# Shaping a minibinder for a DUF4065 protein

The target is a bacterial protein containing a DUF4065 domain.

Target sequence: MKALYVAKYILAKCTNDGHPISNLQLQKILYYIQYEFLTKYDEPLFEDDFEAWKFGPVIPSIYYKYCAGGSLKIISNDNADEDFNDLYLNQKYVIDEIVEKQRIKYPWNLVNEVHKKNKAWDKVFSQGAGSGKIIQQKDIKENGF

The starting design is a 91-residue helical minibinder: SEAARAARDGGADPEVVQRVLDRSPDMSESAKRKLMEIVKAFDPETMQEILESLTDEELEEVIALIQAHFPIEMIMLADLAVSELERRRAQ

The site spans target helices bearing Leu24, Tyr63 and Trp108, along with loops around Phe55 and Leu72. All structures and outcomes here are computed, with the predicted interface evaluated in place of any measurement. Each mutant carries substitutions in the binder and is compared with the incumbent, the best design so far.

## Contacts around the site

What's the likely effect of D79N?

Prediction: Likely no real change. On binder helix 6, Asp79 and Asn79 both rest against the target's Ser22 and Leu24 and hydrogen-bond to the Leu24 backbone, so the charge seems dispensable. The starting design remains the incumbent.

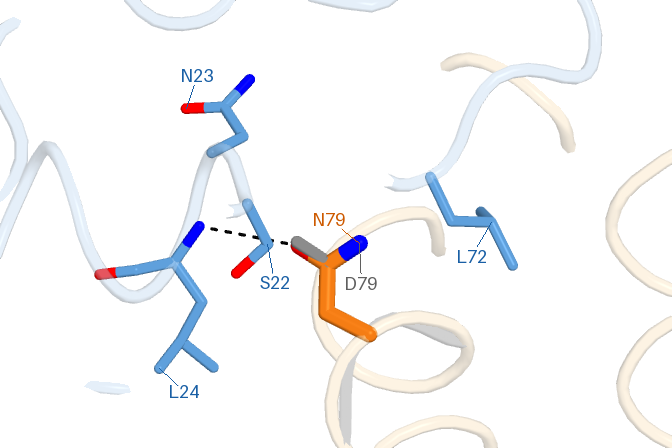
D79N beside target Ser22 and Leu24, with the old side chain gray, the new one orange and target residues blue. Dashes in these pictures mark polar contacts in a single prediction; the discussion ignores those that don't recur across predictions.

Does G10Y cost us anything in binding?

Prediction: Yes, some binding is lost. The binder's loop residue Gly10 only grazes target Lys54 and Phe55. Tyrosine presses against both, but binder Gln67 and Val82 lose contacts elsewhere, suggesting that the ring disturbs the overall fit.

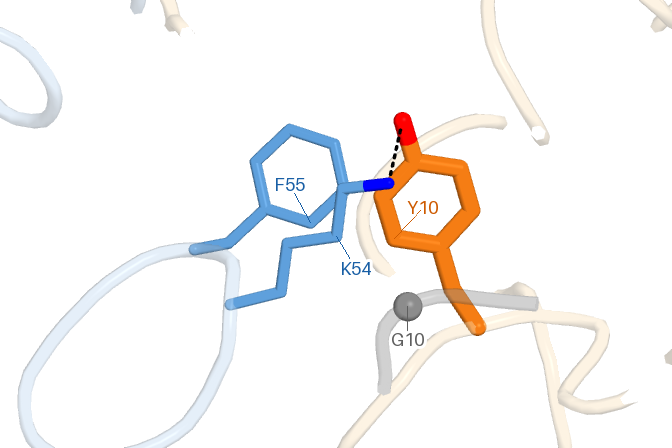
G10Y beside target Lys54 and Phe55.

What's Q67W likely to do to binding?

Prediction: Likely diminish it. Gln67, on binder helix 5, hydrogen-bonds to the target's Gly70 backbone and leans on its Leu72. Tryptophan merely brushes this loop, so its bulk apparently cannot replace a well-placed amide.

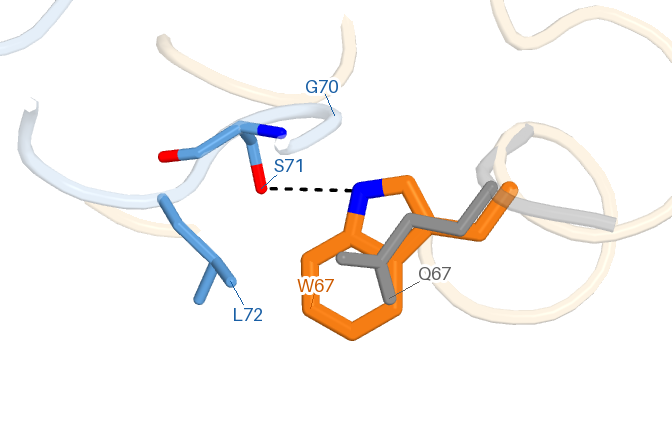
Q67W near target Gly70, Ser71 and Leu72.

Do M47Y, L51F and L77G improve binding, or are they a liability?

Prediction: They are a major liability, leaving no reliable bound model. In the incumbent, Met47 on helix 4 contacts target Lys54, Phe55 and Trp108, while binder Leu51 and Leu77 touch the target little. The rings may crowd the interface, or glycine may destabilize helix 6.

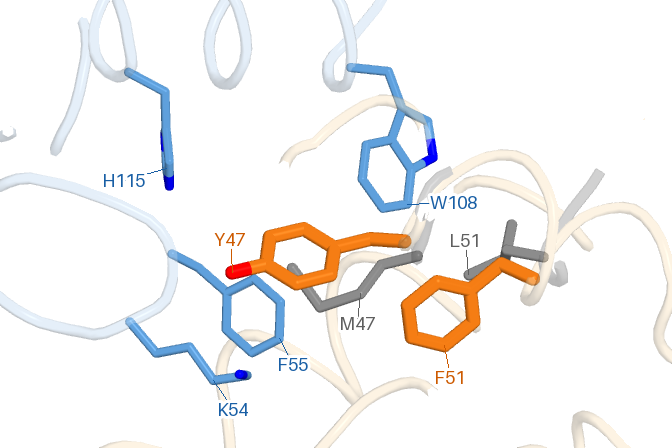
M47Y and L51F near target Lys54, Phe55 and Trp108.

What's the likely effect of R8L, F42Y and E52N?

Prediction: Likely a large loss in binding. Binder Arg8's packing against target Trp53 and its backbone bond to Lys54 disappear, as does binder Glu52's hydrogen bond to target Tyr106. The new Tyr42 reaches target Phe125 and Gln127, apparently without compensating.

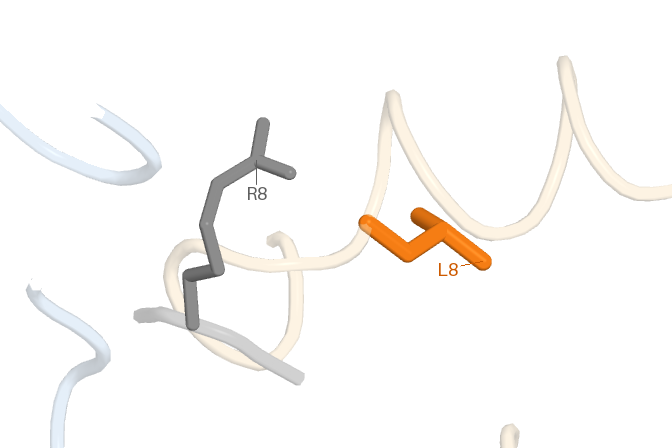
R8L, with the old binder overlaid on the new pose and no target residue close enough to draw.

## Helix 6 and its neighbors

Do A7D, M74F and M76I cost us anything in binding?

Prediction: Yes, a great deal. Binder Met76 reaches target Leu24, Gln27, Phe55, Val58 and Tyr63. Isoleucine keeps only Phe55, perhaps because it is shorter and branched, and the binder shifts. Its Asp7 hydrogen-bonds to target Tyr63 but leaves Trp53, and its Phe74 finds no lasting partner. The blame cannot be divided.

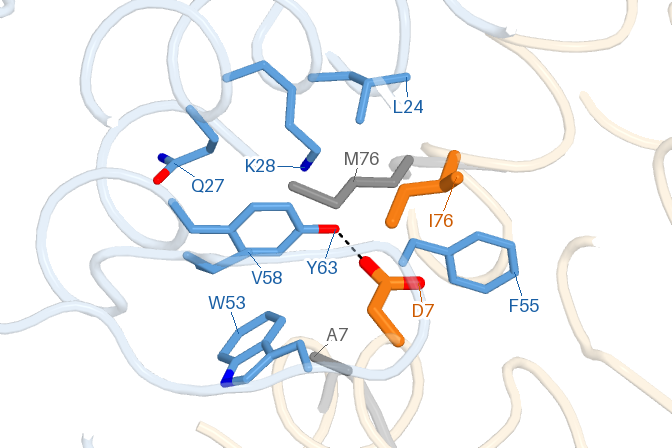
M76I and A7D among target Leu24, Trp53, Phe55 and Tyr63.

What's D79H likely to do to binding?

Prediction: Likely diminish it. Histidine hydrogen-bonds to target Ser22 and touches Pro107, but gives up the bond to the Leu24 backbone. Aspartate and asparagine both make that bond, which may be why they fare better.

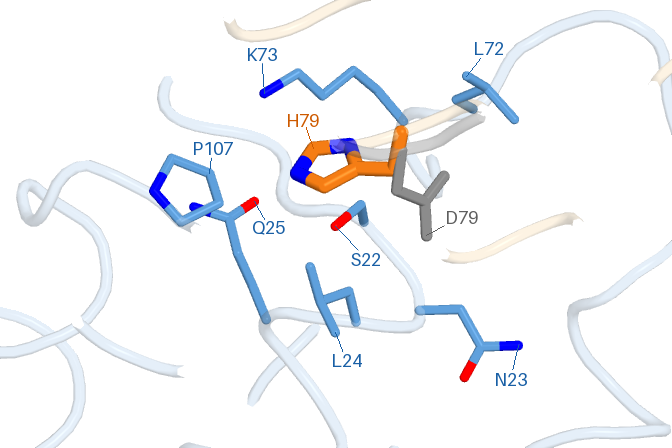
D79H near target Ser22, Leu24 and Pro107.

Do A41K, Q48H and I63N improve binding, or are they a liability?

Prediction: Neither, so the incumbent stays. Binder His48 still lies against target Trp108 but lacks glutamine's hydrogen bond to Asn112. The backbone bond to target Lys54 passes from binder position 41 to Phe42, possibly cushioning the change. Binder position 63 remains marginal.

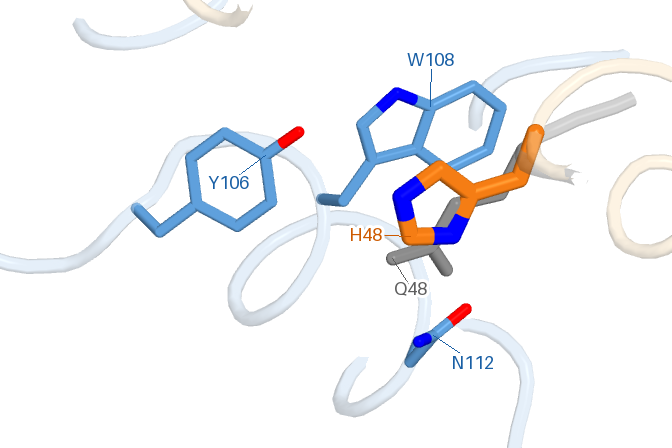
Q48H near target Trp108 and Asn112.

What's the likely effect of L80K?

Prediction: Likely a large loss in binding, with no dependable pose. Binder Leu80 nestles among target Leu24, Phe55, Pro107 and Trp108. Lysine would bring a charge into this hydrophobic pocket, where shedding its water is probably costly.

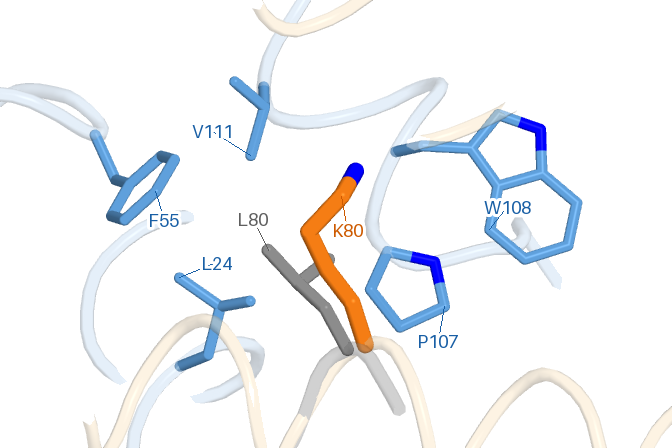
L80K among target Leu24, Phe55, Pro107 and Trp108.

Does L80N cost us anything in binding?

Prediction: Yes, heavily, and the pose is again uncertain. Asparagine is uncharged and near leucine's size, so the same pocket appears to disfavor polar groups generally.

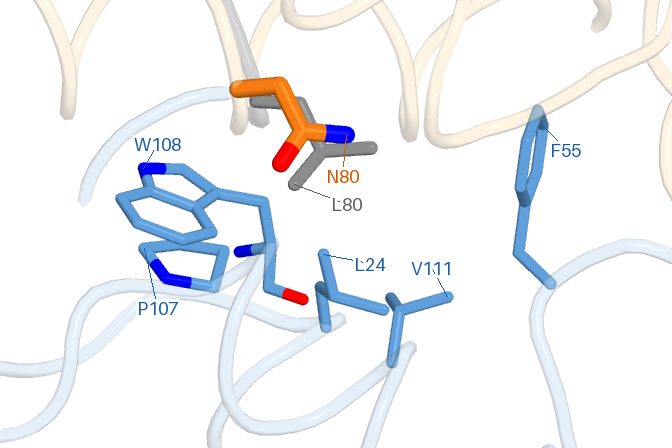
L80N among target Leu24, Phe55, Pro107 and Trp108.

What's L51M likely to do to binding?

Prediction: Likely nothing. On binder helix 4, flexible methionine settles against target Trp108, which leucine only skims. The closer contact brings no clear advantage, and Leu51 stays.

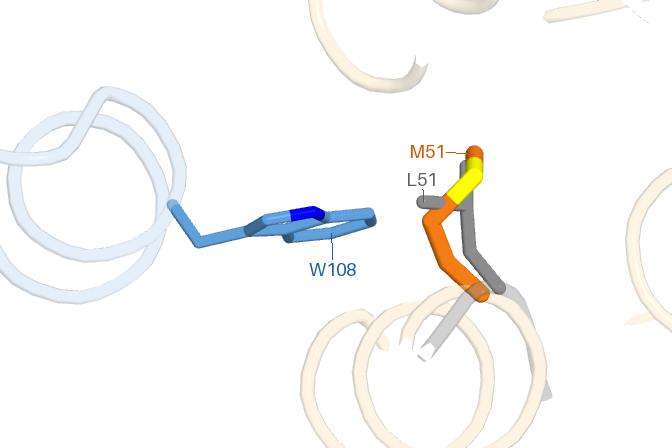
L51M beside target Trp108.

Do D9E, M76F and D79N improve binding, or are they a liability?

Prediction: They improve binding, and this mutant becomes the incumbent. Binder Phe76 keeps methionine's partners and adds target Asn23. Binder Glu9 loses aspartate's hydrogen bond to target Ser131, while Asn79 preserves the existing contacts. A ring filling this largely hydrophobic pocket is a plausible cause, though M76F is never tested alone.

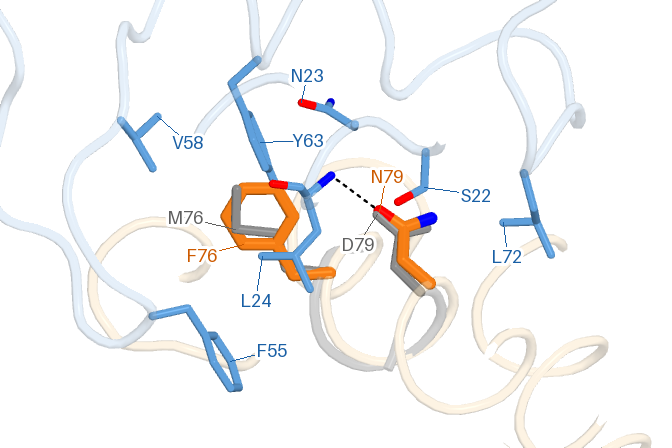
M76F and D79N among target Asn23, Leu24, Phe55 and Tyr63.

What's the likely effect of A78L?

Prediction: Likely a large loss in binding. Ala78, on binder helix 6, just touches target Leu72. Leucine makes no stable contact, and binder Gln67 lets go of target Gly70 and Leu72. The larger side chain may push that loop and helix 5 apart.

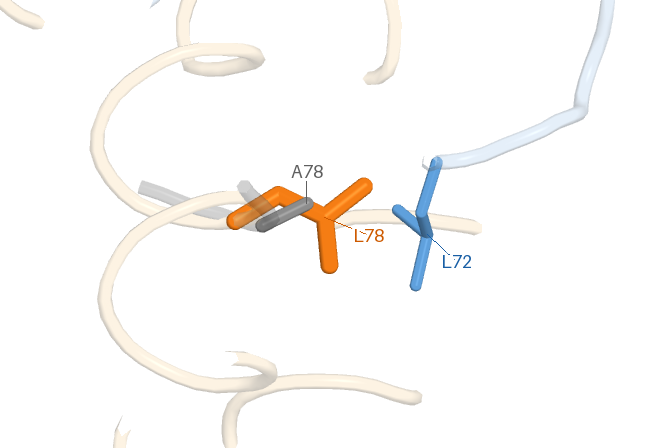
A78L near target Leu72.

Do R8G, Q67I and F76L cost us anything in binding?

Prediction: Yes, binding drops. Binder Leu76 no longer reaches target Gln27 or Val58, Ile67 leaves the target's Gly70 loop, and Gly8 loses the backbone bond to target Lys54. Binder Ile38 and Val39 now bond to Lys54, seemingly too little to offset these losses.

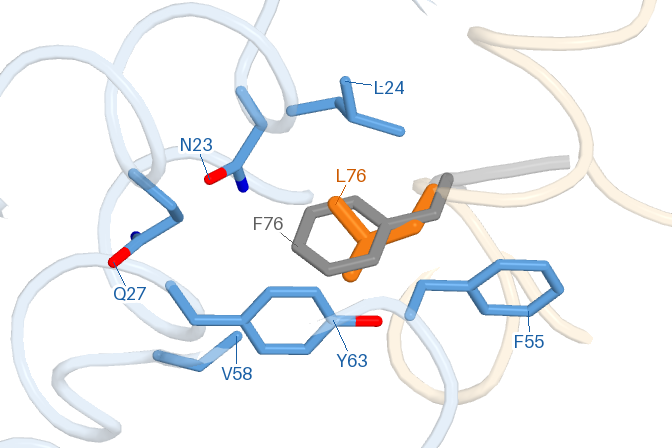
F76L among target Leu24, Gln27, Phe55, Val58 and Tyr63.

## The polar rim

What's the combination of G10D, E52L and E84Q likely to do to binding?

Prediction: Likely diminish it sharply. Binder Glu52 and Glu84 both hydrogen-bond to target Tyr106, and neither replacement does. Losing carboxylates that suit a tyrosine hydroxyl may explain it, although binder Asp10, which has no lasting target contact, could contribute.

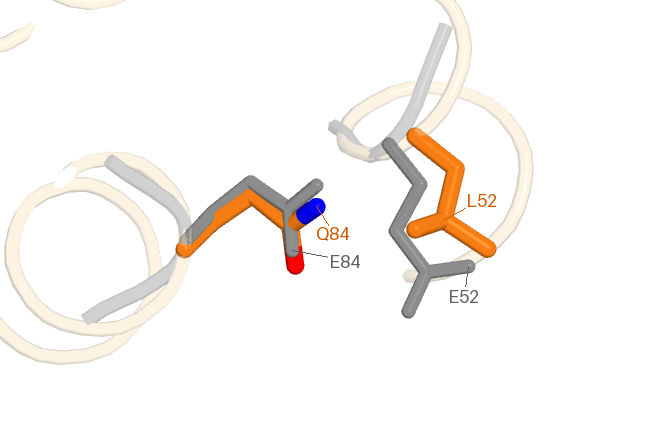
E52L and E84Q, with the old binder overlaid on the new pose and no target residue close enough to draw.

Do R8K, A41V and E86H improve binding, or are they a liability?

Prediction: They are a serious liability. Binder Lys8 gains a salt bridge to target Glu51, and Val41 keeps the backbone bond to target Lys54. Binder His86, however, loses glutamate's salt bridge to target Lys73. That is a suspect, but the contacts hardly explain so large a drop.

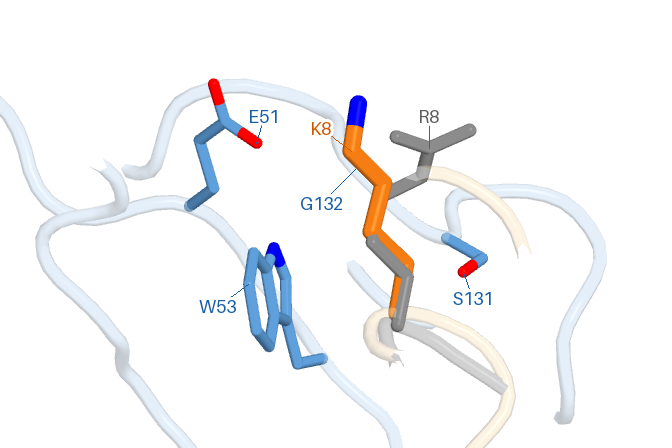
R8K near target Glu51, Trp53 and Ser131.

## Helix 4 and the surrounding contacts

What's the likely effect of P44T?

Prediction: Likely a gain in binding, making this mutant the incumbent. Pro44, early in binder helix 4, simply rests on target His115. Threonine hydrogen-bonds to it and also contacts target Lys54 and Phe55. A hydroxyl paired with a methyl seems well matched to this partly polar patch.

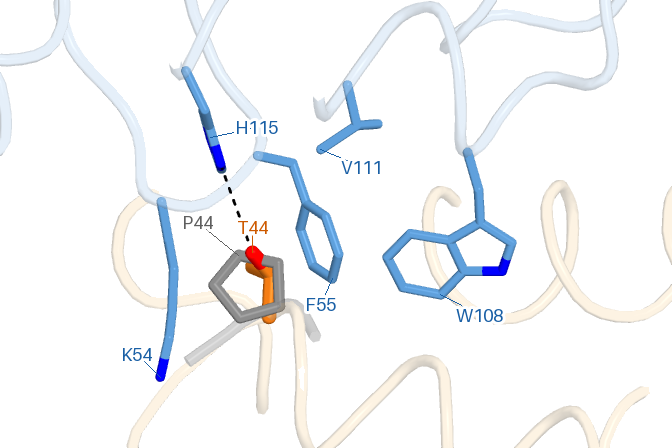
P44T near target Lys54, Phe55 and His115.

Do A4E, I75G and S83G cost us anything in binding?

Prediction: No cost; binding holds, and the incumbent stays. On binder helix 6, the glycines give up packing against target Tyr63, Cys67, Gly70 and Pro107. Binder Gly75 gains a backbone hydrogen bond to target Tyr63, and Glu4 settles against target Tyr64, so gains may balance losses.

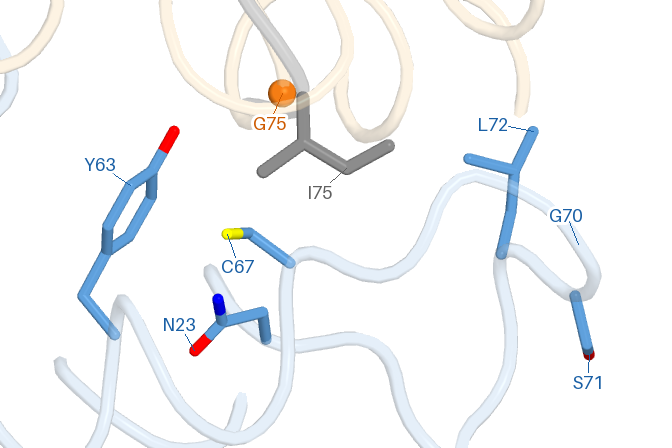
I75G near target Tyr63, Cys67 and Gly70.

What's T44A likely to do to binding?

Prediction: Likely diminish it. Alanine only brushes target His115 and its neighbors, losing the hydrogen bond and the contacts with Lys54 and Phe55. Threonine's advantage therefore seems to come from its own side chain, beyond simply removing proline.

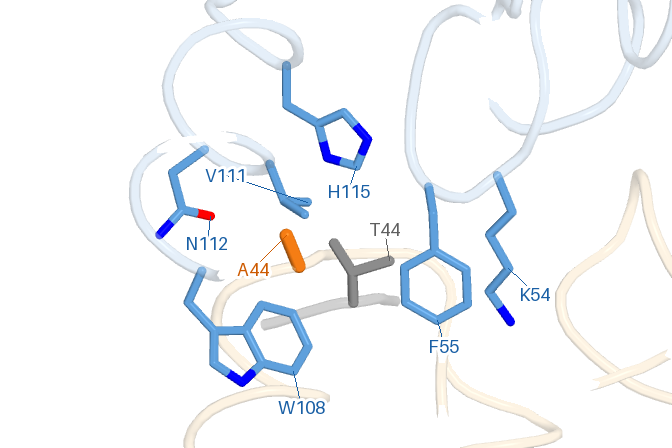
T44A near target Lys54, Phe55 and His115.

## The interface as a whole

The best design carries D9E, P44T, M76F and D79N. It is predicted to bind far better than the starting design, with a confidently modelled interface.

Final sequence: SEAARAAREGGADPEVVQRVLDRSPDMSESAKRKLMEIVKAFDTETMQEILESLTDEELEEVIALIQAHFPIEMIFLANLAVSELERRRAQ

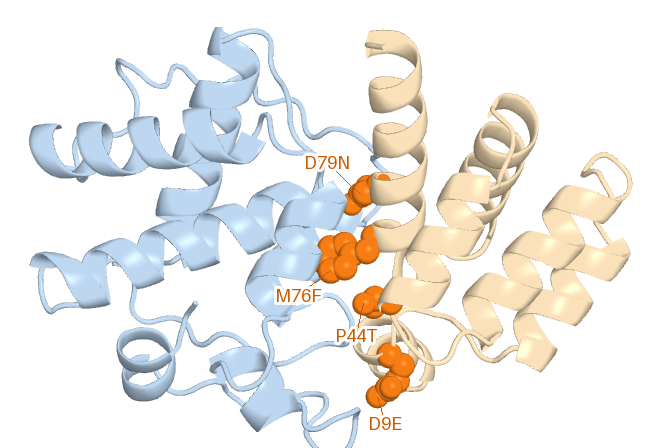
The final complex, with the target pale blue, the binder pale orange and side chains that differ from the start as orange spheres.

The predictions favor a hydrophobic center on binder helix 6. Leu80 fills the pocket between target Leu24, Phe55, Pro107 and Trp108, while a large nonpolar residue at 76, phenylalanine in the best design, reaches toward target Val58 and Tyr63.

Around this center, they favor precisely placed polar groups on the binder: Thr44 for target His115, Gln67 for the target's Gly70 backbone, and asparagine or aspartate at 79 for its Leu24 backbone. Binder Arg8, Glu52, Glu84 and Glu86 also look worth keeping for target Trp53, Tyr106 and Lys73, though each is changed only alongside other substitutions.

They argue against polar side chains at binder position 80, extra bulk at 10 or 78, and rings at 67 or 79. Added contacts seem to count for little when they displace established hydrogen bonds.